# Reshaping a nanobody against FliW

The target was the bacterial flagellar assembly factor FliW: MSMPKQSQQPATGSLEVAPGREPVEIVFPFGLVGCPEWRRFAFVAPDEAPGLAVLQSLDNEGVAFVLVEVEDLVPDFLATLSPEDLGLLQALGLGRDPSVRLYCTLSVHADDSVTANLLGPLVLDFGRGCGSQVVLSGSPWSTRHPVAPAGK

The starting binder was a 122-residue nanobody: QVQLQESGGGLVQAGGSLRLSCAASGRTGNVWSIGWFRQAPGKEREFVAAVKWYGGKTYNADSVKGRFTISRDNAKNTVSLQMNSLKPEDTAVYYCAALALSRDYSGFYNYWGQGTQVTVSS

Backbone model:
Amino acid sequence: MSMPKQSQQPATGSLEVAPGREPVEIVFPFGLVGCPEWRRFAFVAPDEAPGLAVLQSLDNEGVAFVLVEVEDLVPDFLATLSPEDLGLLQALGLGRDPSVRLYCTLSVHADDSVTANLLGPLVLDFGRGCGSQVVLSGSPWSTRHPVAPAGK
Amino acid sequence: QVQLQESGGGLVQAGGSLRLSCAASGRTGNVWSIGWFRQAPGKEREFVAAVKWYGGKTYNADSVKGRFTISRDNAKNTVSLQMNSLKPEDTAVYYCAALALSRDYSGFYNYWGQGTQVTVSS
């Protein structure tokens, strides 16, 4: 299953860096899928909401993503994956290196609904300061997994 | 939007216990977590404890670990903070806060209650 560029929906407006945390630079050597130019980011995670973070482009102030740790949305997420997809994540150190974590981007849509891109999660290697977006083509997950319903 | 109302504050002797409640109403479907913060006179507001809406994991500040327990009752849309072994330094206004995912989300708690006073006498 391919993942179109428009599934990369940055947050609207400027995002404020969470108070009291030093940003961590994360470089995506190949960018995001469909967006190879989005490579250098600042990662900021408040201690008060572990597993939630902001990934802010260092090259484009208008590009930022809200991230959530995948385990917090889908318990036992790795057990849902095909052997091939699990192998891709493990090759990047997930499950072997505690400094490697799995996040997904959140999108807030025009009707105020919130979705998560579980088809193309982000593997963040905090030990090396790098990240990769991995497309899990053999999995049942989508780029618009429901998180919150439309607002009223 | 989500609205929050605290209750349960008061005066208590050191070593005693108190239970705070936070009632959530309005839009709660986009709430990621609800937490408690506190502010003593002349001090910065500090984090106390939080519970995630998804999965129910809880987090405590080191200063209250082992003494305070946060819990959530989904049926009543309430979050409670059980405070045991209270010390005079726990004296503060306690605020319930929600981290709600919205277009204007800034990476921090964005909806706040009015606060409830807790006073611990020696």

In the starting model, the nanobody covered a hydrophobic patch including FliW's Leu52, Val66, Leu106 and Val114, flanked by the acidic Glu48, Asp72 and Asp112. Numbering runs sequentially along each chain, without an antibody scheme. All structures and outcomes here are predictions, with no affinity measurements behind them. Each candidate was built on and compared with the baseline, the best design up to that point.

## Tyr109Phe

We began in CDR3, where Tyr109 lay against FliW's Glu48 and hydrogen-bonded to its backbone. With phenylalanine there, the candidate scored level with the baseline and was set aside. The ring kept the contact but lost the bond, which suggests that the hydroxyl was dispensable.

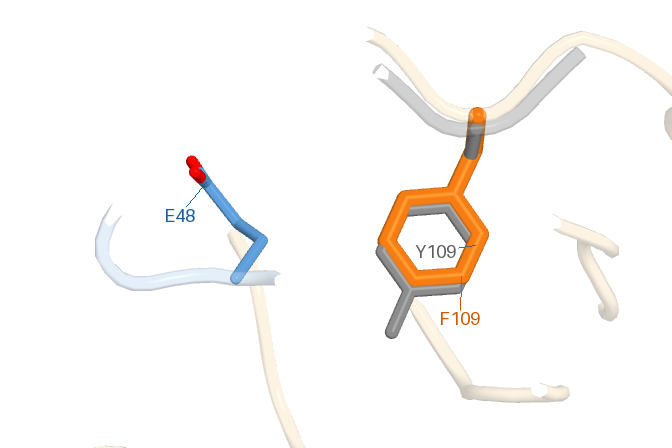
Tyr109Phe beside target Glu48, with the old side chain gray, the new one orange and target residues blue. Here and below, any dashes link polar atoms that lie close in one sampled model; the text goes by what most predictions agree on, which may be fewer bonds.

## Gly29Ser and Tyr105Trp

Gly29 in CDR1 grazed FliW's Val147 through Pro149, while Tyr105 in CDR3 rested on its Leu52 and Val66. The pair underperformed in silico and was dropped. Serine met target Pro149, and tryptophan found only tyrosine's partners, so the contacts offered no clear explanation.

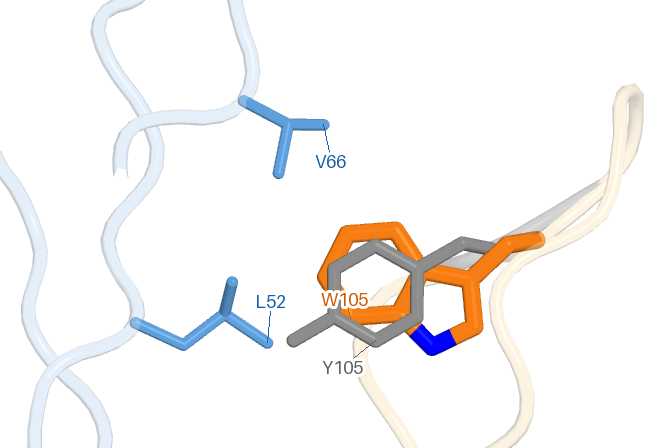
Tyr105Trp with target Leu52 and Val66.

## Ser33Gln and Gly107Thr

Ser33 in CDR1 had no lasting contact, and Gly107 in CDR3 brushed FliW's Ala18, Pro46 and Val54. Together, the mutations were predicted to stabilize the complex, and both entered the baseline. Glutamine only skimmed target Glu48 through Pro50, and threonine held no partner. The binder's Tyr105, however, traded target Val66 for Ala11, Thr12 and a hydrogen bond to the Gly13 backbone, so the benefit may have been indirect.

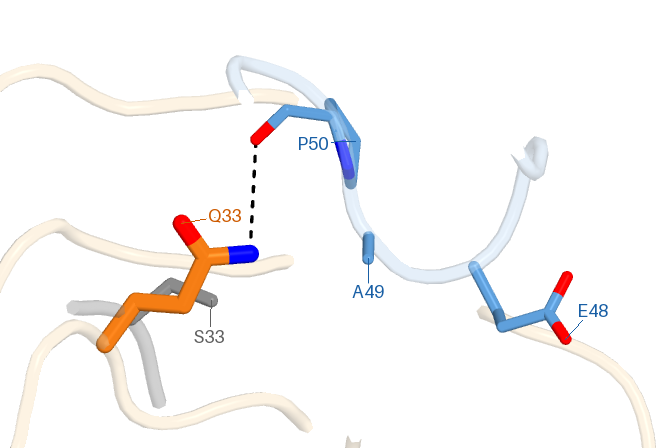
Ser33Gln with target Glu48, Ala49 and Pro50.

## Arg27Glu and Trp32Phe

In CDR1, Arg27 hydrogen-bonded to the backbone of FliW's Asp112 and touched Gly151, while Trp32 covered the target's Leu52, Val68, Leu73 and Val147. This candidate was less likely to bind, by the model, and was discarded. Glutamate lost contact, as might be expected of an acid near an aspartate, and phenylalanine exchanged target Leu73 for Leu106. Either mutation could have been responsible.

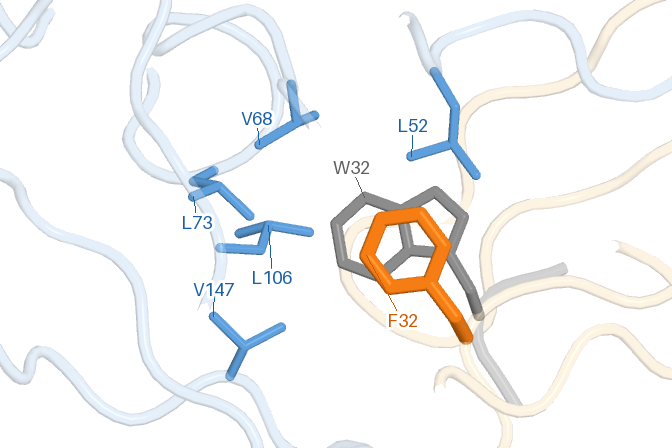
Trp32Phe among target Leu52, Val68, Leu73, Leu106 and Val147.

## Gly29Ser and Leu99Ala

Gly29 sat at the edge of FliW's Ala148 and Pro149, and Leu99 in CDR3 leaned on its Leu52. The result was a predicted loss, so the baseline stood. Serine again reached target Pro149, but alanine touched nothing. Lost hydrophobic contact was a plausible cause, although Gly29Ser had now appeared in two losing pairs.

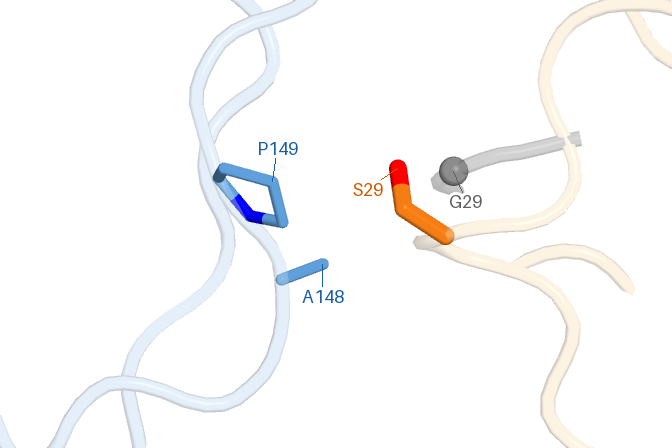
Gly29Ser with target Ala148 and Pro149.

## Lys57Met

Lys57 in CDR2 formed a salt bridge with FliW's Asp72. Methionine left the prediction essentially unchanged and was not adopted. The bridge vanished, as did the contact between binder Trp32 and target Val147. The ion pair apparently contributed little, perhaps because water competes well for such charges.

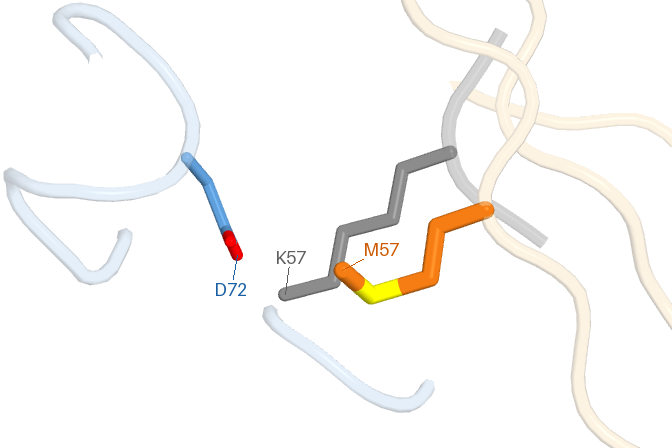
Lys57Met near target Asp72.

## Gln33Leu and Phe108Gln

Gln33 lightly touched FliW's Glu48 through Pro50, and Phe108 in CDR3 contacted its Leu15, Pro46, Ala49 and Val54. The model could not separate this candidate from the baseline, which we kept. Leucine settled on target Ala49, while the new glutamine turned to Glu16 and Ala18. Binder Tyr105 moved from target Thr12 and Gly13 to Val66 and Val108, so gains and losses may have balanced.

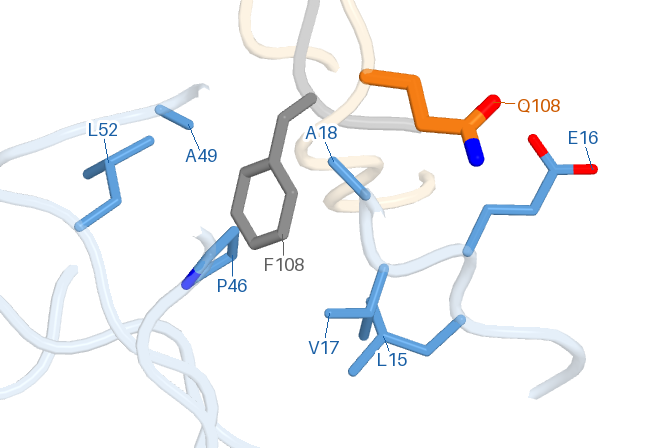
Phe108Gln with target Leu15 through Ala18, Pro46, Ala49 and Leu52.

## Leu101Phe

Leu101 in CDR3 nestled against FliW's Leu106 and Val114. Phenylalanine brought neither a predicted gain nor a loss, and leucine stayed. The ring kept both partners and added target Val147, whose backbone also gained a hydrogen bond with binder Tyr54. Leucine seemingly filled the space well enough already.

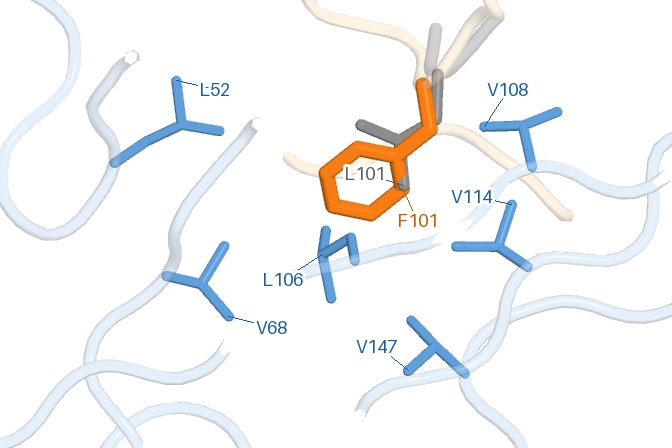
Leu101Phe with target Leu106, Val114, Val147 and their neighbors.

## Lys52Arg

By now, the binder's Lys52 in CDR2 only grazed FliW's Asp72. Arginine outperformed it in silico and was carried forward. The longer side chain brushed target Val68, Asp72 and Leu73, while binder Ser106 gained a hydrogen bond to the target's Ser14 backbone. Greater reach may have helped, but such light contacts did not fully explain the gain.

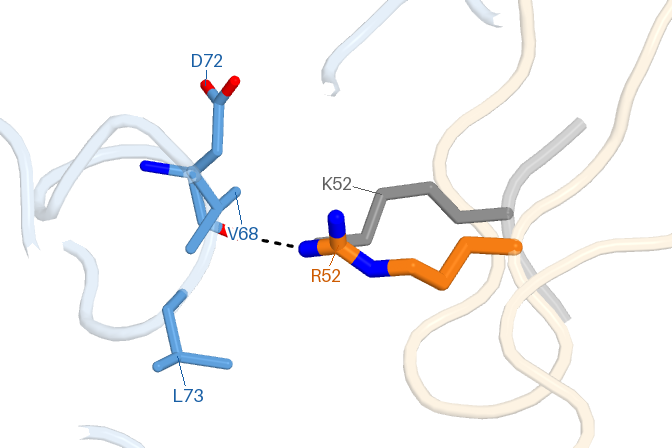
Lys52Arg with target Val68, Asp72 and Leu73.

## Arg27Lys and Tyr109Lys

Arg27 now formed a salt bridge with FliW's Asp112, and Tyr109 bonded to the target's Glu48 backbone and touched Ala49. The double mutant scored above the baseline and replaced it. Lys27 kept the bridge, Lys109 had no stable partner, and the nanobody repositioned. Its framework Arg45 paired with target Glu48, its Tyr59 bonded to Asp72, and its Trp32 traded Val68 for Val114. The new seating may have mattered more than either lysine's own contacts.

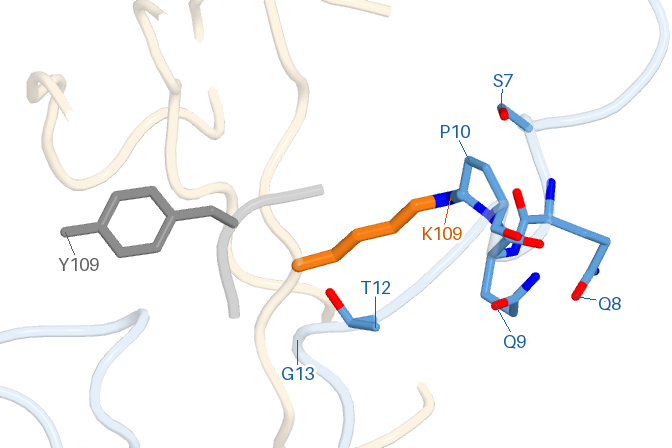
Tyr109Lys, with the old binder overlaid on the new pose, near target Ser7 through Pro10, Thr12 and Gly13.

## Thr107Phe

Thr107 made only glancing contact with FliW's Val66. With phenylalanine, the nanobody was more likely to bind, by the model, and this became the baseline. The ring fitted between the target's N-terminal Ala11, Gly13, Ser14 and Leu15 and its strand residues Val54, Ala64 and Val66. The binder shifted again, giving up the Arg45 salt bridge and some hydrophobic contacts. Filling this largely nonpolar pocket probably outweighed those losses.

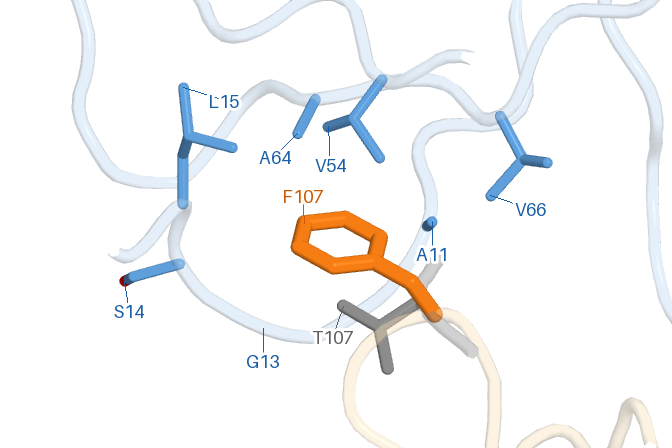
Thr107Phe among target Ala11, Gly13, Ser14, Leu15, Val54, Ala64 and Val66.

## Arg103Tyr

Arg103 in CDR3 lay along FliW's Val108 through Ala110, with a backbone hydrogen bond to Thr12. Tyrosine scored about the same and was not retained. It covered the same stretch, with a backbone bond to target Asp112 instead. Surface coverage therefore seemed more important here than charge.

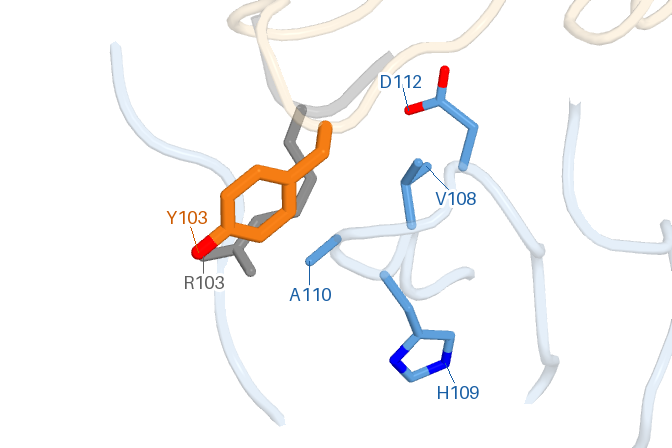
Arg103Tyr with target Val108, His109, Ala110 and Asp112.

## Trp32Leu

Trp32 now spanned FliW's Leu52, Leu106, Val114 and Val147. Leucine produced a large predicted loss and was rejected. It no longer reached target Val147, and the binder moved: its Gln33 and Arg52 lost their bonds to the target's Pro50 and Asp72 backbones, though Arg52 picked up Pro50. The broad indole had probably both filled the patch and held the neighboring loops in position.

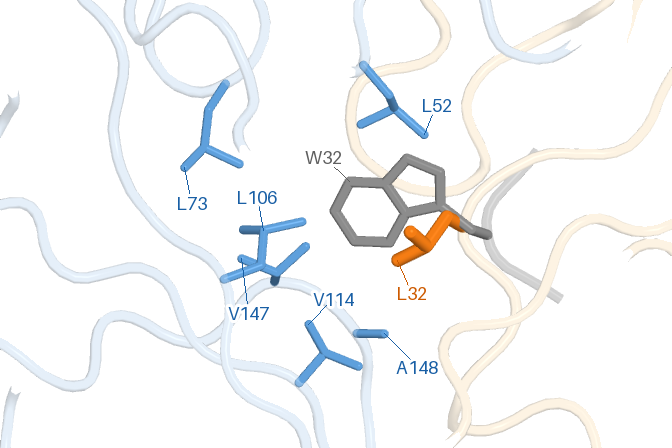
Trp32Leu with target Leu52, Leu73, Leu106, Val114, Val147 and Ala148.

## Gln33Ala and Phe107Gly

Gln33 hydrogen-bonded to the backbone of FliW's Pro50, and Phe107 occupied the pocket between the target's Leu15 and Val66. These mutations were predicted to destabilize the complex, and neither was kept. Alanine lost contact, and glycine merely skimmed target Ala11, Leu15 and Val66. An emptied pocket fitted the earlier gain from phenylalanine, though the missing hydrogen bond could also have counted.

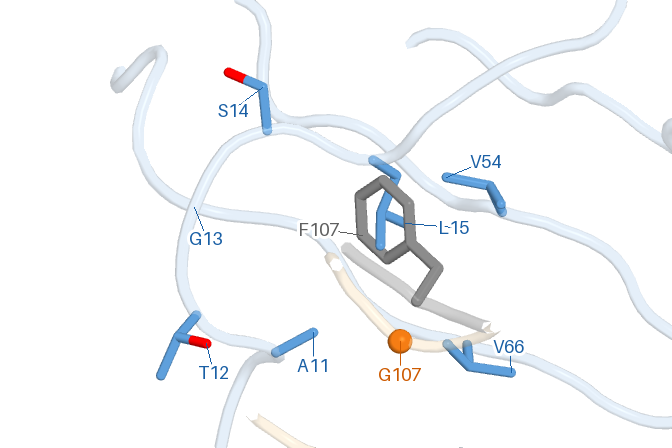
Phe107Gly with target Ala11 through Leu15, Val54 and Val66.

## Gly29Asp and Phe108Thr

Gly29 bordered FliW's Pro149, Gly151 and Lys152, while Phe108 rested on its Pro46, Glu48 and Ala49. The candidate scored below the baseline and went no further. Aspartate touched target Gly151 and bonded to the Lys152 backbone, but brought its negative charge close to Asp112. Threonine abandoned the ring's partners for a bond to the target's Glu16 backbone. Repulsion or lost packing could each explain the result.

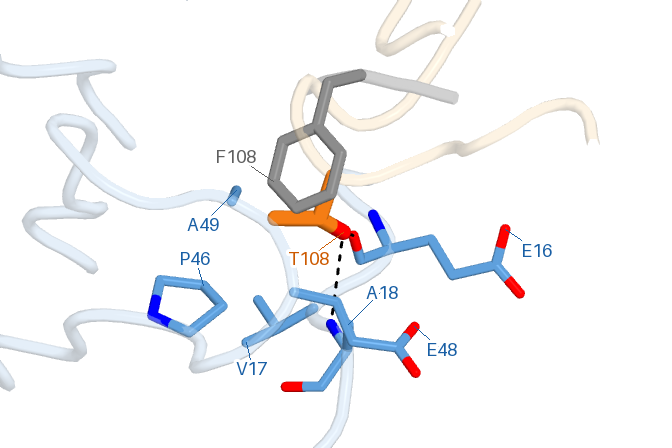
Phe108Thr with target Glu16 through Ala18, Pro46, Glu48 and Ala49.

## Arg103Pro and Tyr105Lys

Arg103 still covered FliW's Val108 through Ala110 and bonded to Thr12, which the binder's Tyr105 only brushed. This pair underperformed in silico, leaving the baseline in place. Lysine gained a salt bridge to target Asp112 and a bond to the Ala110 backbone, but proline lost contact altogether. Short, rigid and lacking an amide hydrogen, proline may have disrupted the loop, although it was never tested alone.

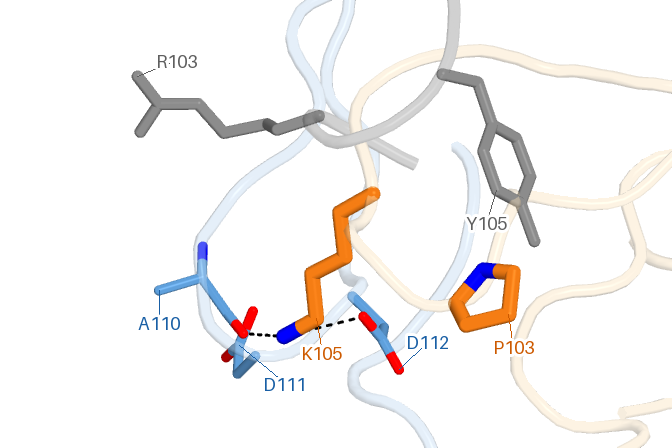
Arg103Pro and Tyr105Lys, with the old binder overlaid on the new pose, near target Ala110, Asp111 and Asp112.

## Phe108Tyr

Phe108 lay against FliW's Pro46, Glu48 and Ala49. Tyrosine made no appreciable difference in silico, so phenylalanine remained. The new ring kept those contacts and added a hydrogen bond to target Glu48, which perhaps only repaid the cost of shedding water.

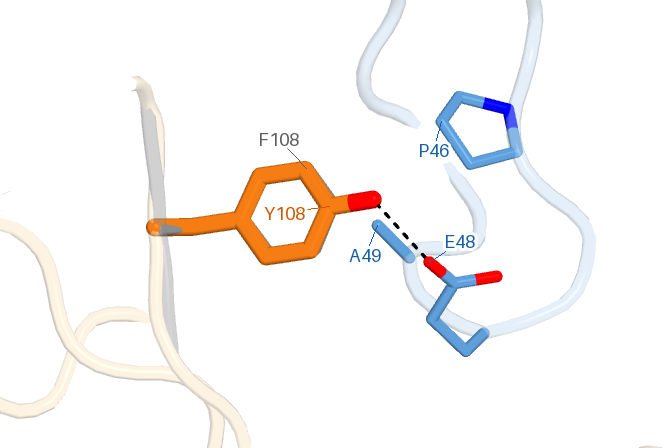
Phe108Tyr with target Pro46, Glu48 and Ala49.

## What the predictions favor

The best design was the Thr107Phe candidate, which differed from the start by Arg27Lys, Ser33Gln, Lys52Arg, Gly107Phe and Tyr109Lys. It scored far above the starting nanobody, with a confidently predicted interface.

Its sequence was: QVQLQESGGGLVQAGGSLRLSCAASGKTGNVWQIGWFRQAPGKEREFVAAVRWYGGKTYNADSVKGRFTISRDNAKNTVSLQMNSLKPEDTAVYYCAALALSRDYSFFKNYWGQGTQVTVSS

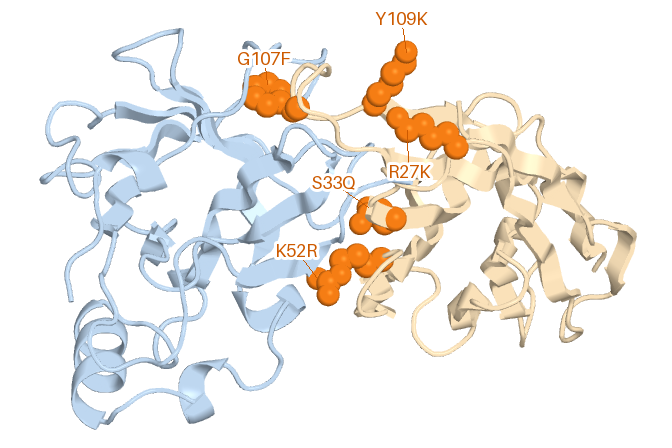
The final complex, with the target pale blue, the binder pale orange and side chains that differ from the start as orange spheres.

Above all, the predictions favored two large aromatic anchors on the binder: Trp32 over FliW's Leu52, Leu106, Val114 and Val147, and Phe107 in the pocket lined by its Leu15, Val54, Ala64 and Val66. Around them, the binder accommodated leucine or phenylalanine at 101, arginine or tyrosine at 103, and either phenylalanine or tyrosine at 108, with Leu99 supplying further hydrophobic contact.

At the polar rim, the model preferred arginine to lysine at binder position 52, facing target Asp72. The best design also placed Lys27 opposite target Asp112 and Gln33 against the Pro50 backbone, though neither was tested alone. The Lys57 salt bridge proved expendable when tested, and extra hydrogen bonds did not guarantee a predicted gain.

The clearest thing to avoid was shrinking Trp32. Evidence from paired mutations also argued, less firmly, against emptying the pocket at binder position 107, placing acids at 27 or 29 near target Asp112, replacing Gly29, trimming Leu99 or putting proline at 103.